# Reshaping a minibinder for an EthD family reductase

The target, an EthD family reductase from Hyphomicrobiales: MATALILYPPPQDRKKFEHHYRTKHFPLVKKIPGLQSVQISRQPPRSLEGGEPYYLAIELEFASLVEMEAAFQSPESQAASADLANFAPPGRIRYTYNRVPIRGGNKT

The starting binder, 81 residues long: SLASIAKQAIDSIENEEYQRGLEFIQLLKELGNSRLKRVAQEFEEALKAFMKVPSGDNSHLLFIMKVVAMDAAERADAAAQ

Backbone model:
Amino acid sequence: MATALILYPPPQDRKKFEHHYRTKHFPLVKKIPGLQSVQISRQPPRSLEGGEPYYLAIELEFASLVEMEAAFQSPESQAASADLANFAPPGRIRYTYNRVPIRGGNKT
Amino acid sequence: SLASIAKQAIDSIENEEYQRGLEFIQLLKELGNSRLKRVAQEFEEALKAFMKVPSGDNSHLLFIMKVVAMDAAERADAAAQ
């Protein structure tokens, strides 16, 4: 499992950001090949140490780093990236990584 | 279509017609597949929380549920084809 973590800083106009994200940006993101799921923060992520606040945290899930890297080279990913200029505040960051479980959870 | 119902729920909420929004969310709960029913329940809870306390956190959760509900409704329509 590979994850792309995206953090958006607080936008100047929250309603405009939210409307664009919902109606324009997320539909483009959904077209990215190999995307298995999208996780979205229910609340704005908070820093407990008083650091810079973020407004929205997104996790894009792919089967592997190889598949994620291929997806990011796709025309669909490039279209989503081009749309960032229309709504994303400065300071958006993206990290990528694999995940391994250290303690398994129960499945029901 | 389930996507049309979700859009009407969202449009009602954005026009501050919250009771109408709740009615469209109830239709999603009645007509949706299992995933959409769960999402519609969460969407209803988020809207009710916002109506009770229109805080920034509740407004943010409502925004998230609009995104999730629209996606779940579109997927439910596609699965029925």
């Amino acid at each position: 499992m590979a994850t792309a973590l995206i953090l958006y800083p607080p936008p100047q106009d929250r309603k405009k950001f939210e409307h664009h994200y919902r109606t324009k940006h997320f539909p483009l993101v959904k077209k990215i090949p190999g995307l298995q799921s999208v996780q979205i923060s229910r609340q704005p992520p908070r820093s407990l140490e008083g650091g810079e606040p973020y407004y929205l945290a997104i996790e894009l899930e792919f089967a592997s780093l190889v598949e994620m890297e291929a997806a990011f080279q796709s025309p669909e990913s490039q279209a989503a990236s081009a749309d960032l200029a229309n709504f994303a505040p400065p300071g958006r960051i993206r990290y990528t990584y694999n995940r391994v479980p250290i303690r398994g959870g129960n499945k029901t | 279509s389930l996507a049309s119902i979700a859009k009407q729920a969202i449009d009602s909420i954005e026009n501050e017609e919250y009771q109408r929004g709740l009615e469209f969310i109830q239709l999603l709960k009645e007509l949706g597949n299992s995933r959409l029913k769960r999402v519609a329940q969460e969407f209803e809870e988020a809207l009710k929380a916002f109506m009770k306390v229109p805080s920034g956190d509740n407004s943010h959760l409502l925004f998230i549920m609009k995104v999730v509900a629209m996606d779940a409704a579109e997927r439910a329509d596609a699965a029925a084809q």

The site combined a helical stretch of the target (including E18, Y21, R22, F26 and K30), strand residues I40, Y55 and L56, and the S41–P44 loop. The binder met it mainly through helix 4.

All structures here were modeled, so every binding effect is a prediction, not a measurement. In each round, a script made substitutions in the parent, the best design so far. Substituted positions always belong to the binder, and their contact partners to the target.

## Round 1: I10->M + I64->Q

I10, in helix 1, grazed R22, while I64, in helix 4, sat loosely against I40, S41, R42 and L56. Applied to the parent, the pair was predicted to disfavor binding and was dropped.

M10 settled against R22, Q64 against I40 and R42, and the binder's D57 gained a salt bridge to R46. Those contacts don't explain the loss, though burying a polar amide may have been costly.

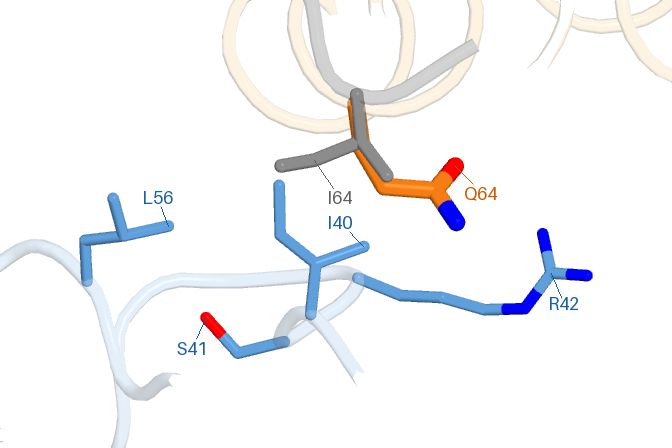
I64->Q beside target I40, S41, R42 and L56, with the old side chain gray, the new one orange and the target's residues blue. These views use one predicted model apiece and draw its polar contacts as dashes; the text counts only contacts that most of the models share.

## Round 2: E14->D + F63->W

E14, in helix 1, formed a salt bridge with R22, and F63, in helix 4, lay against E18, Y21 and L56. The predicted affinity exceeded the parent's, and both substitutions were carried forward.

D14 kept the bridge. W63 kept phenylalanine's partners, reached F17 and hydrogen-bonded to E18. A larger ring with an NH donor plausibly suited this partly aromatic patch, though neither change was tested alone.

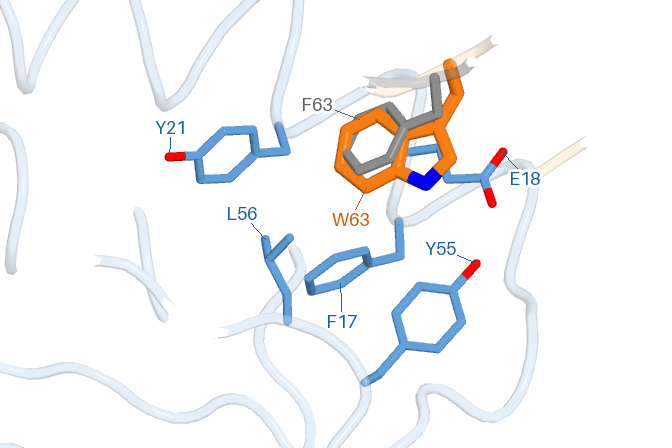
F63->W among target F17, E18, Y21, Y55 and L56.

## Round 3: S34->R + R35->Y + V53->D + H60->Y

S34 and R35, in helix 3, and V53, in a loop, had no lasting target contacts. H60, in helix 4, rested on Q43, P44 and Y55 and hydrogen-bonded to Y55. The model said this set strengthened the interface, making it the new parent.

Only Y60 engaged the target steadily, adding R42 to histidine's packing partners and hydrogen-bonding to S41 and the Y55 backbone. W63 gained Y55 and shifted its hydrogen bond to E18's backbone, while I64 lost R42. Tyrosine's ring and hydroxyl offered a likely explanation, but the other substitutions may have contributed.

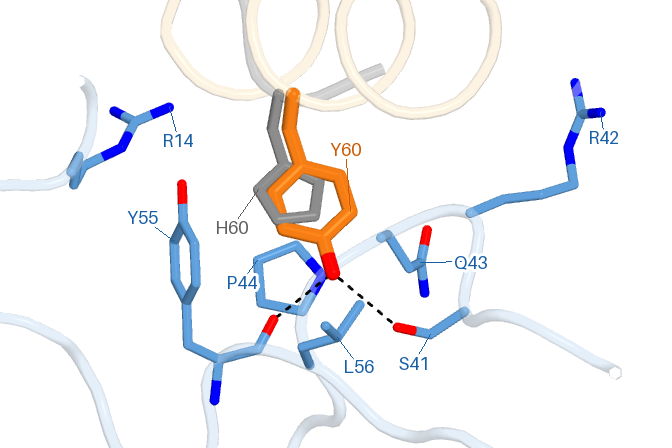
H60->Y with the target's S41–P44 loop and Y55.

## Round 4: Y60->Q + L61->K

Y60 spanned the S41–P44 loop and Y55, and neighboring L61 leaned on R42. Introducing the pair sharply decreased predicted affinity, so the parent stayed.

Q60 retained Q43, P44 and Y55 but lost S41 and R42. K61 only brushed R42 and Q43, and W63's hydrogen bonds rearranged. A looser hold on the loop and a positive charge beside an arginine could both have hurt.

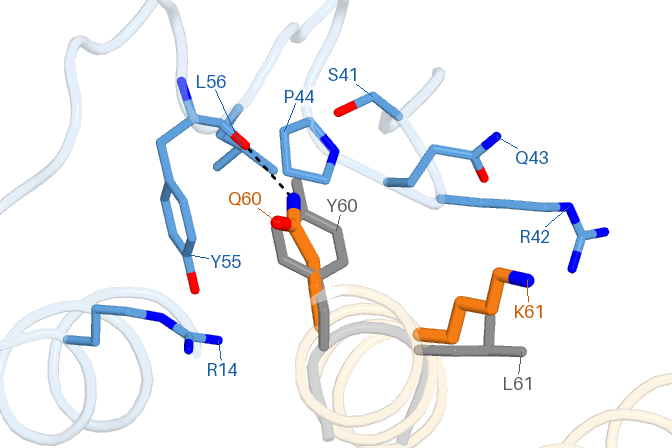
Y60->Q + L61->K near target S41–P44 and Y55.

## Round 5: G56->S

G56, in helix 4, made only glancing contact with R14. When serine went in, predicted affinity roughly held, and it was not adopted.

S56 hydrogen-bonded to R14 through both backbone and side chain. Such bonds at an interface's edge may do little more than replace bonds to water.

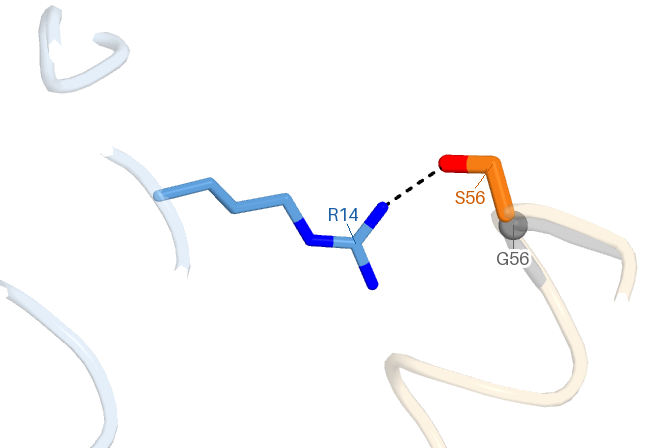
G56->S beside target R14.

## Round 6: E42->D + Y60->W

The binder's E42, in helix 3, formed a salt bridge with the target's R42, which Y60 also touched. Applied to the parent, these substitutions strongly disfavored modeled binding and were discarded.

D42, one carbon shorter, lost the bridge. W60 preserved tyrosine's packing but neither its S41 nor its Y55 hydrogen bond. Either polar loss could have driven the drop.

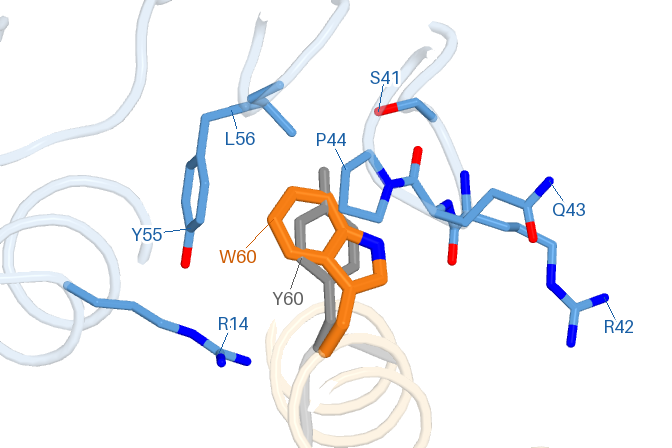
Y60->W against target S41–P44 and Y55.

## Round 7: Y60->V + K66->L

Y60 lay along the target loop, while K66, also in helix 4, skimmed R22. The computed affinity of this pair trailed the parent's, so neither was kept.

L66 made closer contact with R22, but V60 lost R42 and tyrosine's hydrogen bonds. Valine was probably too short, and it had no polar group to offer.

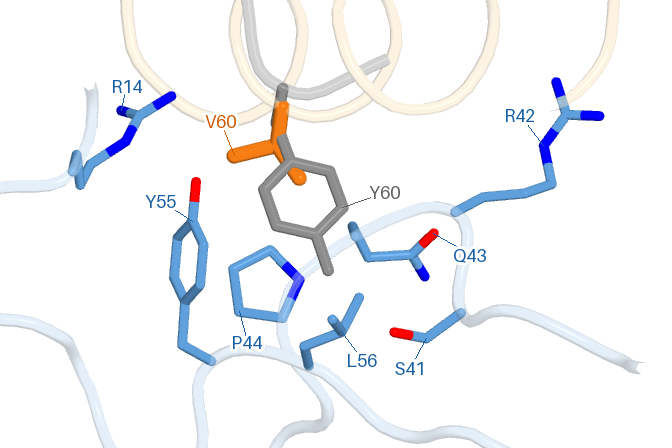
Y60->V near target S41–P44 and Y55.

## Round 8: L61->Y + W63->V

L61 rested on R42, and W63 nestled among F17, E18, Y21, Y55 and L56. The model said the pair greatly weakened the interface, and the parent stood.

The binder could not be placed reliably, so there were no new contacts to interpret. Valine may have left the tryptophan's space unfilled, or tyrosine may have crowded R42.

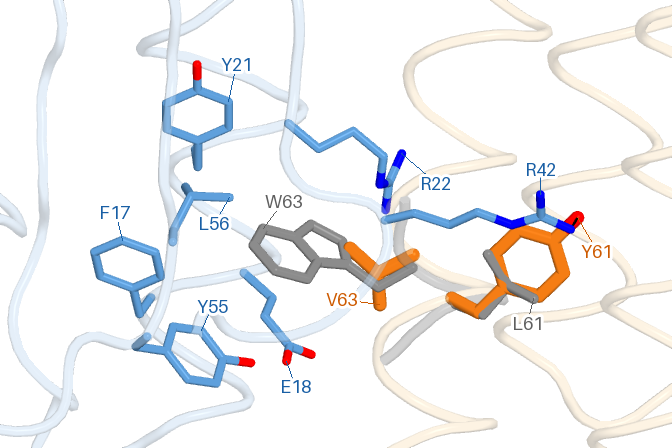
W63->V + L61->Y with target residues including F17, Y21, R42 and L56.

## Round 9: Y60->T

Y60 combined packing on R42–P44 and Y55 with hydrogen bonds to S41 and the Y55 backbone. Introducing threonine decreased predicted affinity, so tyrosine stayed.

T60 touched only Q43 and P44, and W63's hydrogen bonds rearranged. This lone substitution showed that position 60 mattered in its own right, and suggested that a hydroxyl was not enough without the ring's reach.

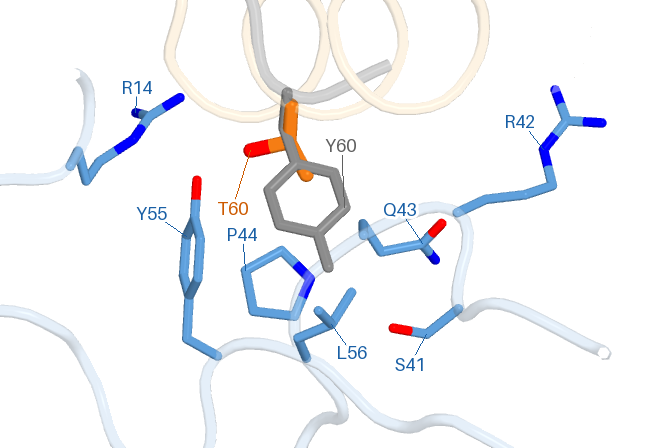
Y60->T beside target S41–P44 and Y55.

## Round 10: V67->I

V67, in helix 4, sat against R22 and F26. When isoleucine took its place, predicted affinity rose, and this design became the parent.

I67 kept both partners and reached Y21, although the binder's D71 lost contact with F26. The extra carbon probably filled space between the aromatic rings and the nonpolar stem of R22.

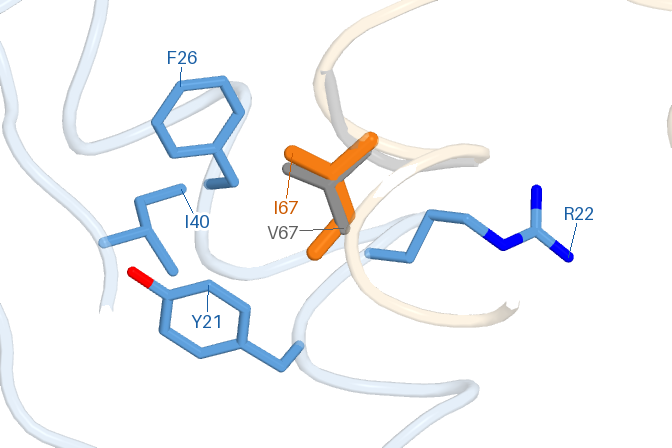
V67->I among target Y21, R22, F26 and I40.

## Round 11: Q19->E + G56->S

Q19, in helix 2, had no persistent target contact, and G56 grazed R14. Applied to the parent, the pair was essentially binding-neutral in the model and was left out.

E19 did not engage the target. S56 again hydrogen-bonded to R14 without evident benefit.

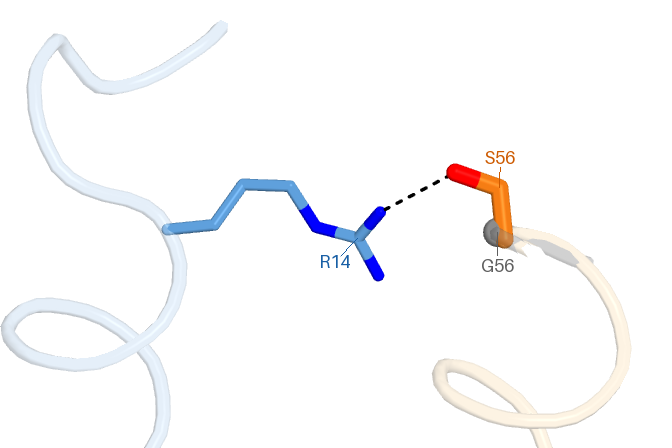
G56->S next to target R14.

## Round 12: Y60->R + L61->I

Y60 bridged the loop and Y55, with L61 alongside on R42. The predicted affinity fell far short of the parent's, and both substitutions were dropped.

R60 hydrogen-bonded to S41 and to the backbone of S41, R42, Q43 and Y55, but no longer packed against R42 or Y55. I61 kept R42, while the binder's G56 gained a bond to R14 and W63 reached R22. Those additions apparently could not offset the lost ring, a positive charge near R42, or isoleucine's different shape.

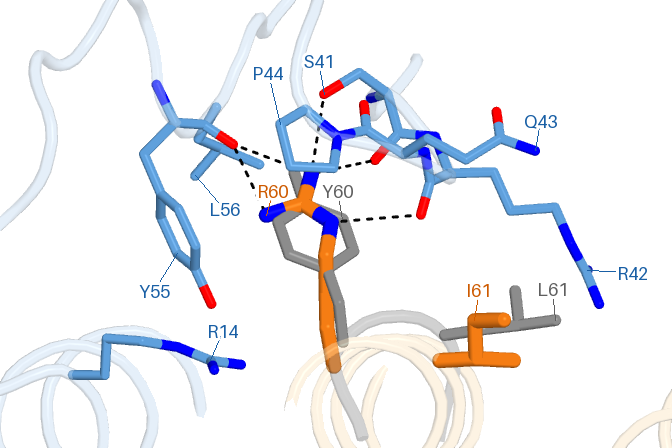
Y60->R + L61->I against target S41–P44 and Y55.

## Round 13: D11->E + G56->S

D11, in helix 1, made no stable target contact, and G56 lay at the fringe of R14. The model said the pair left the interface about as strong, so the parent remained.

E11 found no partner, and this time S56 only brushed R14, suggesting that its hydrogen bond was marginal.

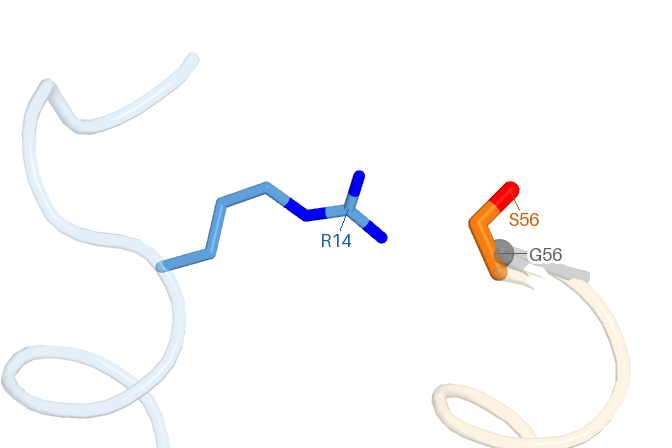
G56->S near target R14.

## Round 14: Q8->E

Q8, in helix 1, had no regular partner on the target. Introducing glutamate left predicted affinity about unchanged, and it was not retained.

E8 also stayed clear of the interface, probably too distant for its charge to matter.

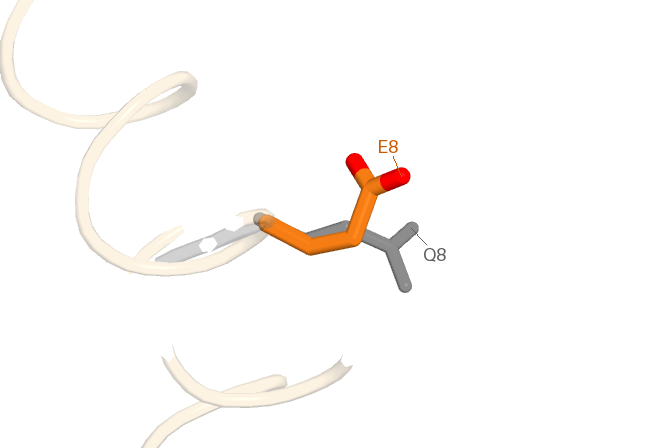
Q8->E, with no target residue close enough to be drawn.

## Round 15: L61->N + W63->F

L61 contacted R42, while W63 covered F17, E18, Y21, Y55 and L56. When these substitutions went in, predicted affinity fell, and the parent was kept.

N61 traded packing for a hydrogen bond to R42. F63 lost F17, Y55 and the E18 hydrogen bond. Elsewhere, Y60 bonded to S41's backbone, and I67 took over I40 from I64. The smaller ring probably cost something, consistent with round 2, but N61 may have shared the blame.

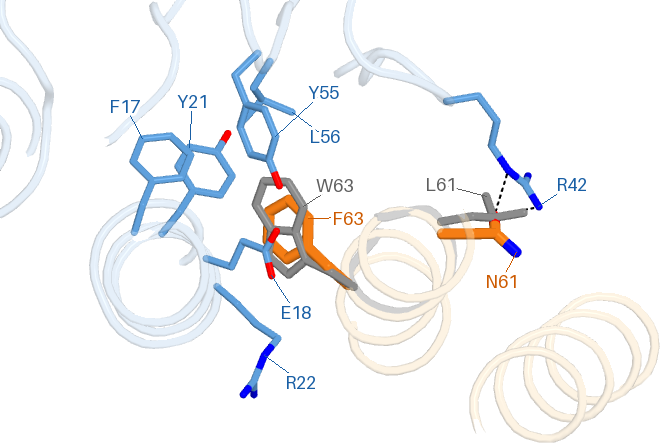
W63->F + L61->N with target residues including F17, E18, Y21, R42 and Y55.

## Round 16: G56->S

G56 still lay just within reach of R14. Applied to the parent, serine was predicted to be roughly binding-neutral, so glycine remained.

S56 made only slight contact with R14, again suggesting little to gain here.

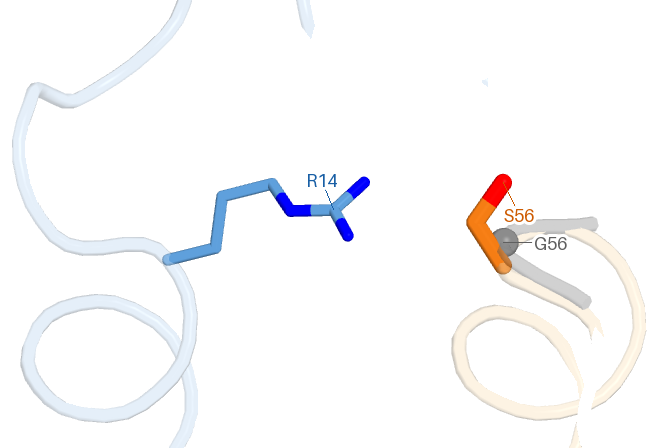
G56->S alongside target R14.

## What this target wants

The best design came from round 10 and carried E14->D + S34->R + R35->Y + V53->D + H60->Y + F63->W + V67->I. Its predicted binding was far better than the starting binder's, with a confidently modeled interface.

Its sequence: SLASIAKQAIDSIDNEEYQRGLEFIQLLKELGNRYLKRVAQEFEEALKAFMKDPSGDNSYLLWIMKIVAMDAAERADAAAQ

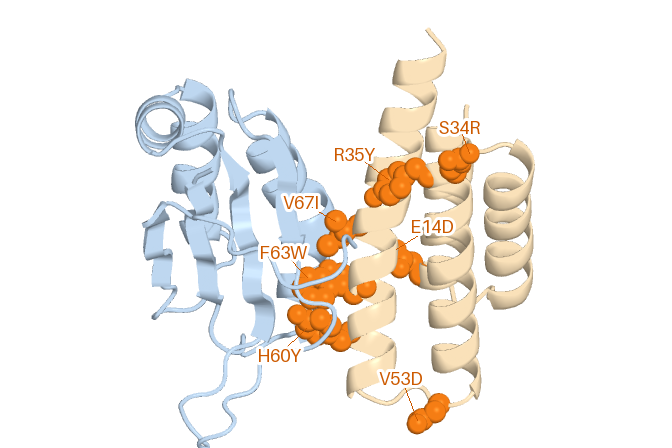
The final complex, with the target pale blue, the binder pale orange and side chains that differ from the start as orange spheres.

The predictions favored an interface carried by binder positions 60, 63 and 67. Position 60 suited tyrosine, which both packed and hydrogen-bonded across the S41–P44 loop and Y55. Position 63 suited tryptophan, filling the patch around F17, Y21 and L56, although it was never changed alone. Position 67 preferred isoleucine to valine against Y21, R22 and F26.

Around that core, the best design kept nonpolar L61 on the target's R42 and I64 on I40, with K66 against R22. Its acidic residues met the target's positive charges: D14 with R22, E42 with R42, and D71 and E74 with K30.

The predictions argued against replacing Y60 and, less certainly because these changes came in pairs, against shrinking W63, shortening E42, replacing L61 or making position 64 polar. Changes at binder positions 8, 11, 19 and 56 made little difference, and extra hydrogen bonds alone did not reliably improve predicted binding.